# Fitting a Helical Minibinder to a PqqD Family Protein

How can a helix grip an exposed sheet? On this PqqD family protein from Nocardioides, the site presents aliphatic side chains on strands and loops, bordered by charged groups. A binder must cover the nonpolar surface without burying unpartnered charges.

Target sequence: MTDSGSSAAGVEPDDRAGAGGPADAGTAVWRRATSTAYVESADESDQRVVVLDLDHLELPPYVFEGSAAQIWGCIDGDRTVAEIVHDLAEAFEVPDDVVGPDVREFVDRLRDLGLIVADDVS

Starting binder, 88 residues: SSSYFERFPLKAAIEILILKIKELADAEENPEEKEEFLEKLEDLEELLEEIETEEDLEIIEEKVEVLLEKYRDFWEEYKRRKKRRKRR

Folding the sequences together gives this model.
Amino acid sequence: MTDSGSSAAGVEPDDRAGAGGPADAGTAVWRRATSTAYVESADESDQRVVVLDLDHLELPPYVFEGSAAQIWGCIDGDRTVAEIVHDLAEAFEVPDDVVGPDVREFVDRLRDLGLIVADDVS
Amino acid sequence: SSSYFERFPLKAAIEILILKIKELADAEENPEEKEEFLEKLEDLEELLEEIETEEDLEIIEEKVEVLLEKYRDFWEEYKRRKKRRKRR
């Protein structure tokens, strides 16, 4: 990943959309889909997660490394995206807005792949 | 074409299936379906041992692909049978 490619996210924040729609990613609690199974690497120096979609075994397994694996580990059915961002930011000792875009982007990708589902309204 | 990196995802996929099939077998009350899960577990555990000792990654990939296709067909049929039971 090049720094200049990542910095392109400096294009417009979502201030324009400040309508505060319902069921925003920031309020949903995320859990792994029931058809999804995974194993974490035992190698403590190199966190990897392998994820398999049991409903689509024709696809190769997904391999998550680094921050992706850490985000996956936070998706436990108990946390919103905002809580995941906060927990990771505290662990890395950086402000929430440093990790927030990457977390939201990855959660959106996992949802699009069908590997996680939103599961909350009270 | 022999890459150590490619072996890890194949082994992990088999380990994942073993864990999932054990879970399903433990929850299954129908003895015939439970036996089917246990047979699948034996096949998966045998393949896992082969992966540990086989040096040719292409042979491993072929065996894993065949086994995954077989379990995909099994999985679809299992889901269909569960639907039929609710209907009766």

All structures, and all judgments of whether binding rose, fell or held, were computed rather than measured.

Initially, binder helix 1 lay across the target's strands, while helix 3 met the loop carrying target Leu54, Asp55 and Leu57. Each variant was compared with the parent sequence, the best design up to that point. Below, residues belong to the binder unless marked as the target's.

## 1. p.Ala12Phe/p.Ile16Trp/p.Lys79Arg

In helix 1, Ala12 touched target Val50, and Ile16 covered target Ala37, Tyr38, Val39, Val50 and Leu52. In helix 3, Lys79 formed a salt bridge with target Asp55. The variant was predicted to be detrimental. No reliable pose emerged; two large aromatics may have crowded the sheet.

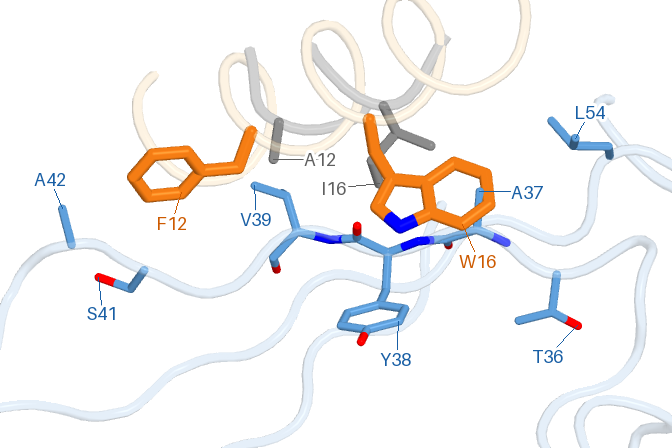
p.Ile16Trp and p.Ala12Phe overlaid on the parent's pose near target Ala37, Tyr38 and Val39, with old side chains gray, new ones orange and target residues blue. Each close-up shows one of several predicted models, with close polar atoms joined by dashes; the description keeps to bonds found in a majority of the models.

## 2. p.Leu68Val

Leu68, in helix 3, grazed target Leu57. In the model, this edit seemed to disfavor complex formation. The binder's placement became uncertain, perhaps because shorter, β-branched valine reaches less far and suits helices poorly.

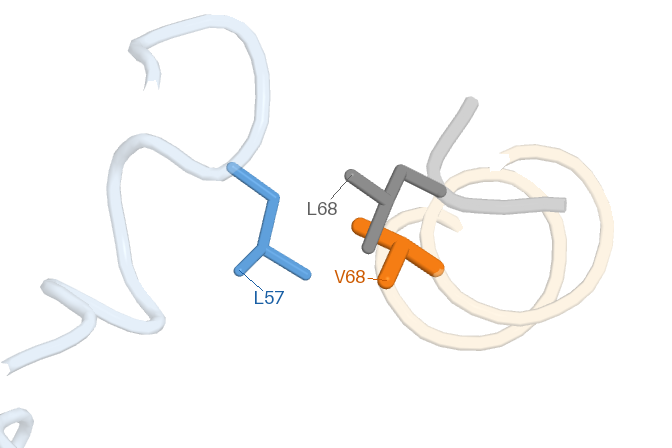
p.Leu68Val beside target Leu57.

## 3. p.Phe8Ile

Phe8, in helix 1, rested against target Arg48 and Val50. The expected effect on affinity was detrimental. No dependable pose remained, though isoleucine may have fitted against the arginine less well than a flat ring.

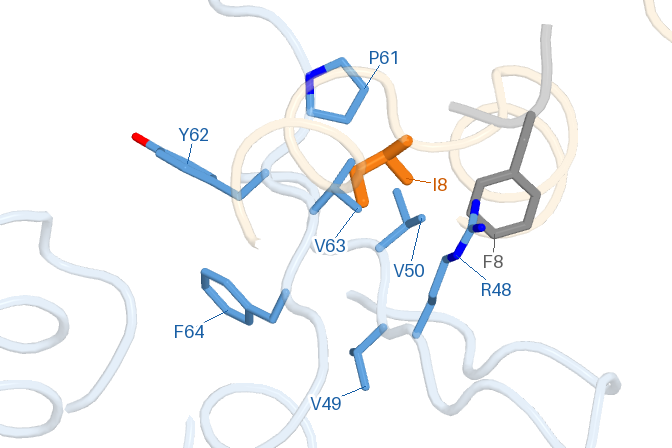
p.Phe8Ile overlaid on the parent's pose near target Arg48, Val50 and Val63.

## 4. p.Ile16Phe/p.Tyr71His/p.Lys79Leu

Ile16 sat centrally on the sheet, Tyr71 in helix 3 brushed target Leu57, and Lys79 paired with target Asp55. The binding prediction was a loss. The complex could not be placed reliably; either added bulk or the missing charge might have been responsible.

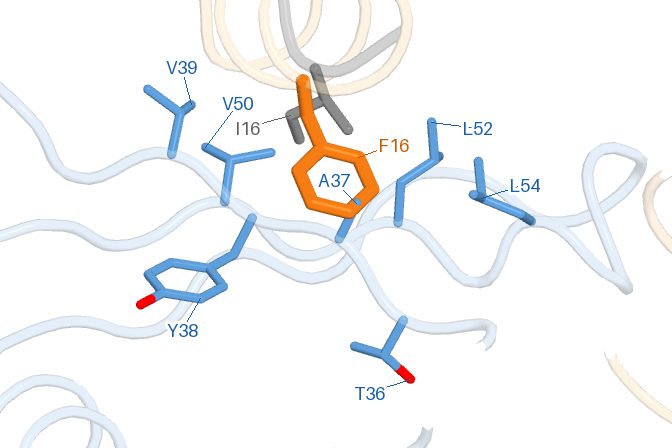
p.Ile16Phe overlaid on the parent's pose near target Val39, Val50 and Leu52.

## 5. p.Ala12Ser/p.Lys79Ile

Ala12 had met target Val50, and Lys79 target Asp55. Against the parent sequence, the variant was computed to be worse. Its pose was unresolved. Plausibly, both edits mismatched their partners, offering a hydroxyl to valine and a hydrocarbon to aspartate.

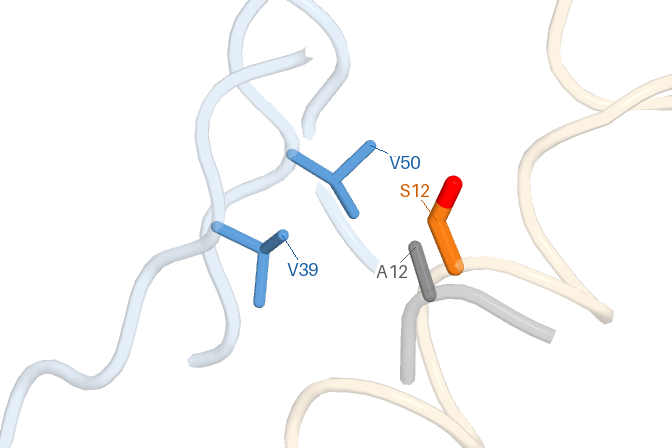
p.Ala12Ser beside target Val39 and Val50.

## 6. p.Phe5Tyr/p.Leu68Lys

Phe5, in helix 1, had no steady target contact, and Leu68 only skimmed target Leu57. The pair was predicted to be highly beneficial and became the parent sequence.

Tyr5 grazed target Arg48, while Lys68 lay against target Leu57 and hydrogen-bonded to its backbone. The pose shifted: Tyr71 gained target Leu54, Trp75 lost its packing there, and both Trp75 and Lys79 lost their bonds to target Asp55. Lysine's long hydrocarbon stem and donor tip may suit this loop, although neither edit was tested alone.

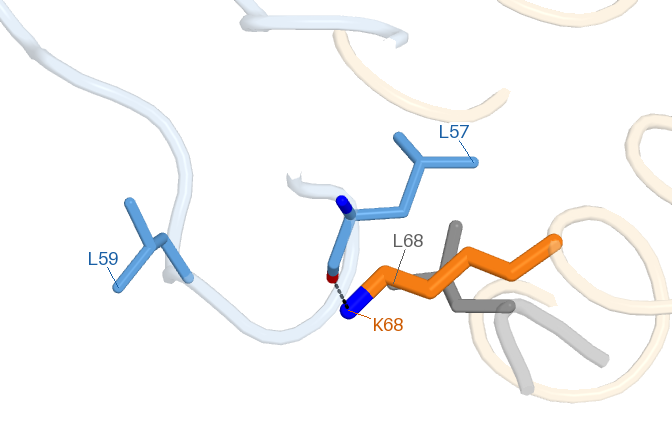
p.Leu68Lys beside target Leu57 and Leu59.

## 7. p.Phe8Leu/p.Pro9Ala/p.Lys20Asn

Along helix 1, Phe8 contacted target Arg48 and Val50, Pro9 target Val63, and Lys20 target Ala37 and Leu54. These edits seemed to strongly disfavor the modelled complex. No trustworthy pose was found; shrinking three contacting residues together may have removed too much packing.

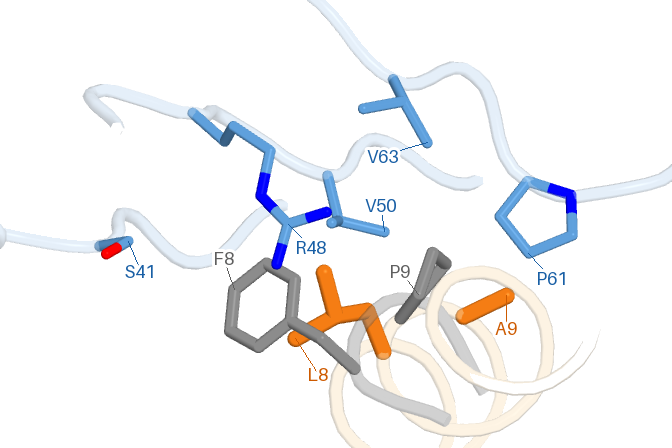
p.Pro9Ala and p.Phe8Leu overlaid on the parent's pose near target Arg48, Val50 and Val63.

## 8. p.Pro9Ile

Pro9 leaned on target Val63. The expected effect on affinity was sharply detrimental. Ile9 touched target Pro61 instead. Trp75 and Lys79 regained target Asp55, but Glu76 also approached that like charge. Isoleucine may have fitted poorly among its existing neighbors.

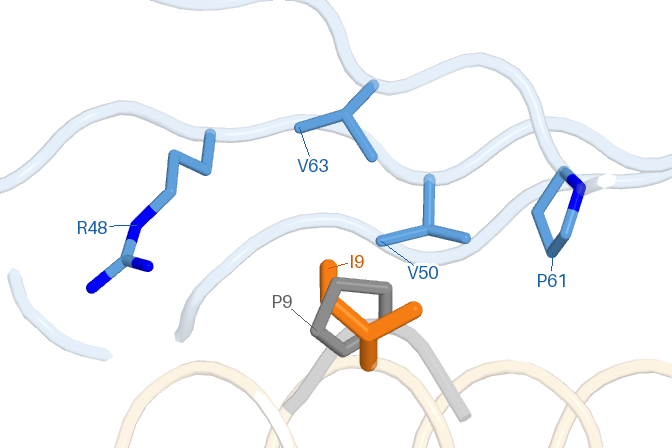
p.Pro9Ile near target Pro61 and Val63.

## 9. p.Phe8Ser/p.Pro9Ile/p.Ala13Gln

Phe8 covered target Arg48 and Val50, Pro9 met target Val63, and Ala13, one turn along, grazed target Leu52 and Pro61. The binding prediction was a gain, so all three edits were carried forward.

Ser8 hydrogen-bonded to target Arg48, Ile9 packed against target Arg48 and Val63, and Gln13 against target Leu52 and Pro61. Tyr5 gained a hydrogen bond to target Glu65. Since Ile9 alone had fared badly, context mattered: perhaps the small serine made room for it.

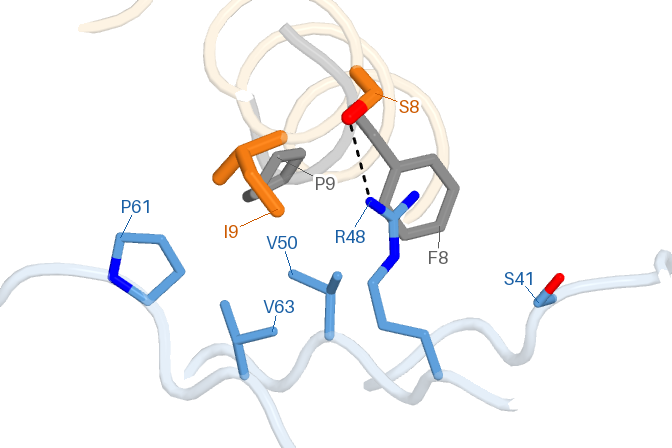
p.Pro9Ile and p.Phe8Ser near target Arg48, Val50 and Val63.

## 10. p.Ile16Leu/p.Arg72Met/p.Trp75Gln

Ile16 now also reached target Val51. In helix 3, Arg72 brushed target Leu57 and Glu58, and Trp75 hydrogen-bonded to target Asp55. The variant was computed to be worse than its parent.

Leu16 missed target Val50 and Val51, Met72 only grazed target Leu57, and Gln75 made no steady contact. Ile9 exchanged target Arg48 for Val50. Poorer sheet coverage and the lost indole bond were both plausible causes.

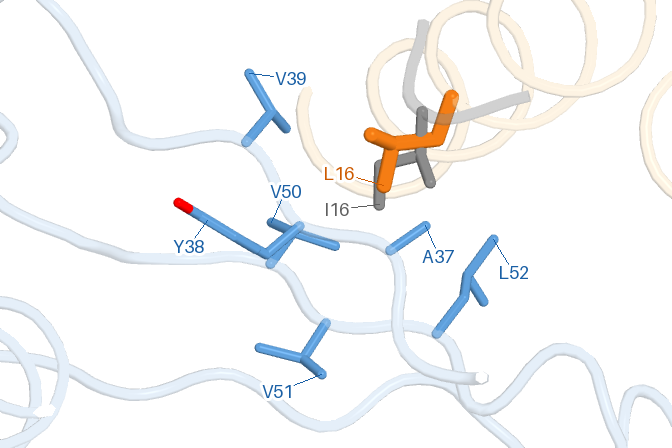
p.Ile16Leu near target Val39, Val50, Val51 and Leu52.

## 11. p.Ile16Leu/p.Leu17Glu

Ile16 spanned the sheet, and neighboring Leu17 touched target Leu52. The pair was predicted to be severely detrimental. No credible pose resulted. Placing a carboxylate against a leucine may have compounded an altered fit at position 16.

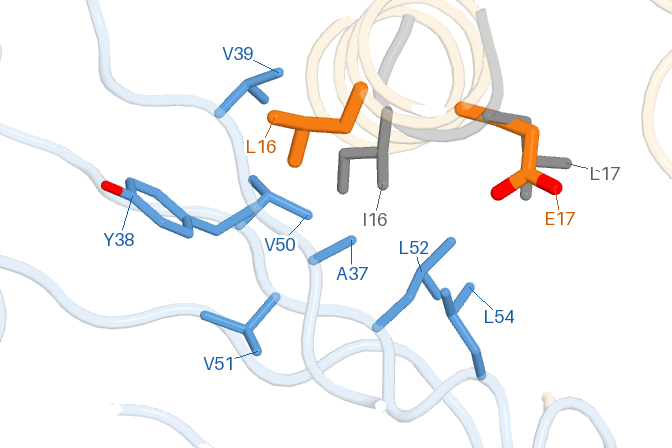
p.Ile16Leu and p.Leu17Glu overlaid on the parent's pose near target Val50, Leu52 and Leu54.

## 12. p.Tyr71Phe

Tyr71 rested on target Leu54. Removing its hydroxyl seemed to favor the modelled complex, and the variant became the parent sequence.

Phe71 contacted both target Leu54 and Leu57, which probably suited a wholly nonpolar ring. Lys20 gained a hydrogen bond to the backbone of target Thr34, Trp75 reached target Ser35, and Tyr5 released target Glu65.

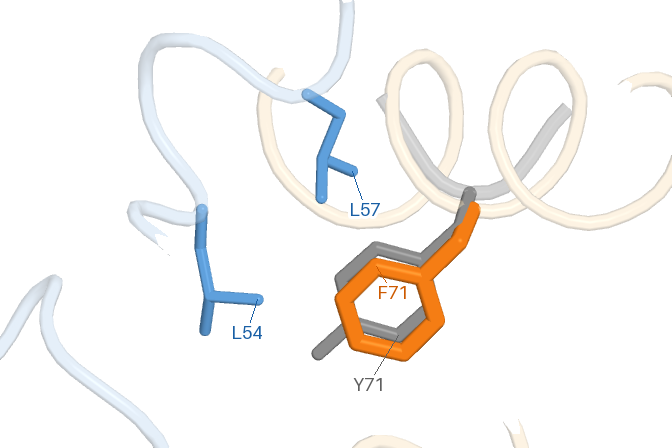
p.Tyr71Phe beside target Leu54 and Leu57.

## 13. p.Lys20Thr

Lys20 bonded to the backbone of target Thr34 and lay against target Leu54. No effect on affinity was expected, and the parent stayed. Thr20 merely skimmed target Ala37 and Leu54, and Leu17 lost target Leu52, suggesting that these contacts were dispensable here.

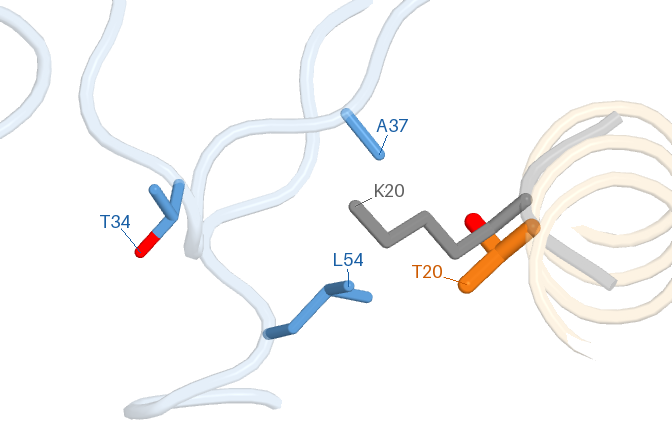
p.Lys20Thr near target Thr34, Ala37 and Leu54.

## 14. p.Leu19Ile

Leu19, in helix 1, touched target Val39. The binding prediction was essentially no change, so the edit was not kept. Ile19 preserved the contact, which apparently tolerated either branching pattern.

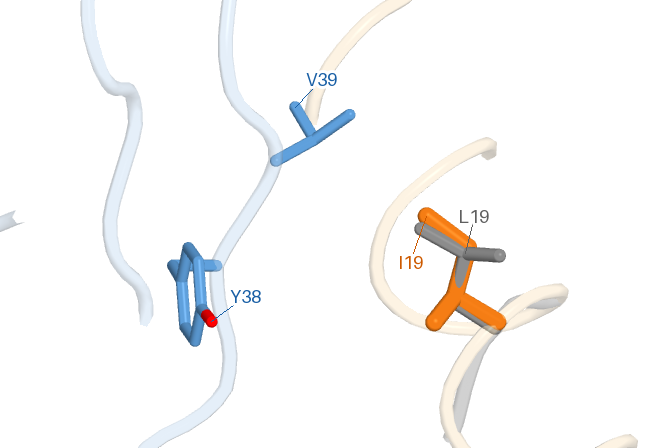
p.Leu19Ile beside target Tyr38 and Val39.

## 15. p.Leu19Asn/p.Leu67Ile/p.Lys79Arg

Leu19 met target Val39, Leu67 in helix 3 had no steady target contact, and Lys79 paired with target Asp55. The variant was computed to be roughly equivalent, and the parent was retained.

Asn19 grazed target Val39, Ile67 stayed uninvolved, and Arg79 kept the salt bridge. Lys68 lost its packing on target Leu57, while Glu76 moved away from target Asp55. Small losses and gains may have cancelled.

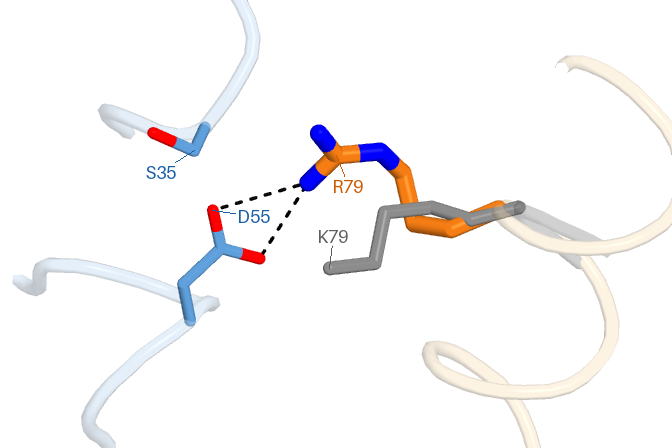
p.Lys79Arg near target Ser35 and Asp55.

## 16. p.Glu46Asp/p.Phe74Val

Neither Glu46 in helix 2 nor Phe74 in helix 3 steadily contacted the target. The pair was predicted to be inconsequential and was not adopted. Both replacements stayed outside the interface, which probably explained the result, although Lys20 lost its bond to target Thr34.

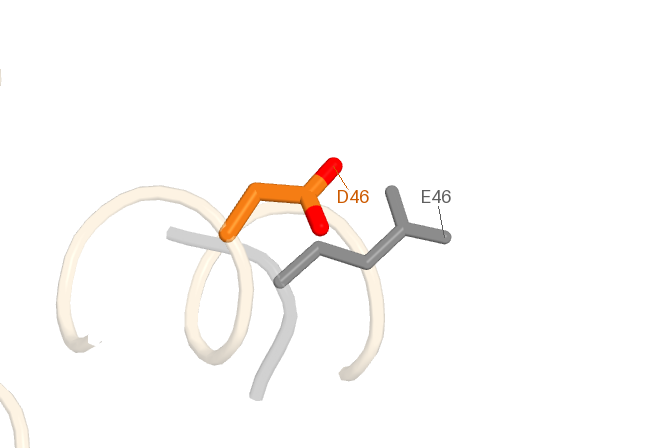
p.Glu46Asp, with no target residue close enough to be drawn.

## What this target asks of a binder

The best design was variant 12, carrying p.Phe5Tyr/p.Phe8Ser/p.Pro9Ile/p.Ala13Gln/p.Leu68Lys/p.Tyr71Phe. It had a confidently modelled interface and was predicted to bind far better than the start.

Final sequence: SSSYYERSILKAQIEILILKIKELADAEENPEEKEEFLEKLEDLEELLEEIETEEDLEIIEEKVEVLKEKFRDFWEEYKRRKKRRKRR

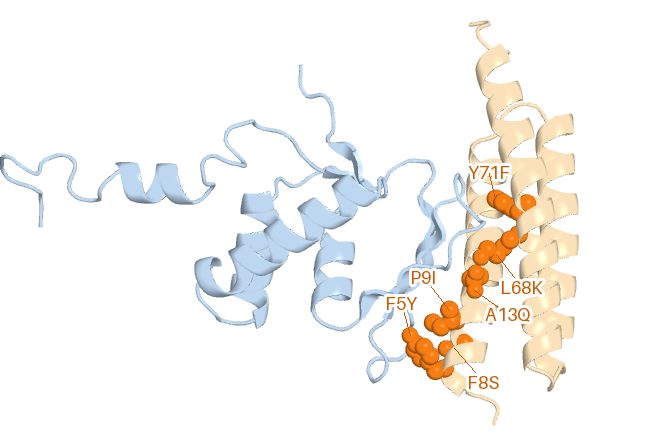
The final complex, with the target pale blue, the binder pale orange and side chains differing from the start as orange spheres.

On the sheet, the predictions favored compact nonpolar side chains: Ala12 over target Val50, Ile16 at the center and Leu17 beside target Leu52. Every variant altering these lost ground, though always with several edits at once. Near target Arg48, Pro61 and Val63, they favored Ser8, Ile9 and Gln13 as a set.

Along the loop, they favored nonpolar Phe71 against target Leu54 and Leu57, and the long donor Lys68, introduced with Tyr5. Trp75 and a positive charge at position 79 complemented target Asp55. Positions 19 and 20 were more forgiving.

The predictions argued against aromatic bulk at positions 12 and 16, an acid at 17, valine at 68, and isoleucine introduced alone at 8 or 9.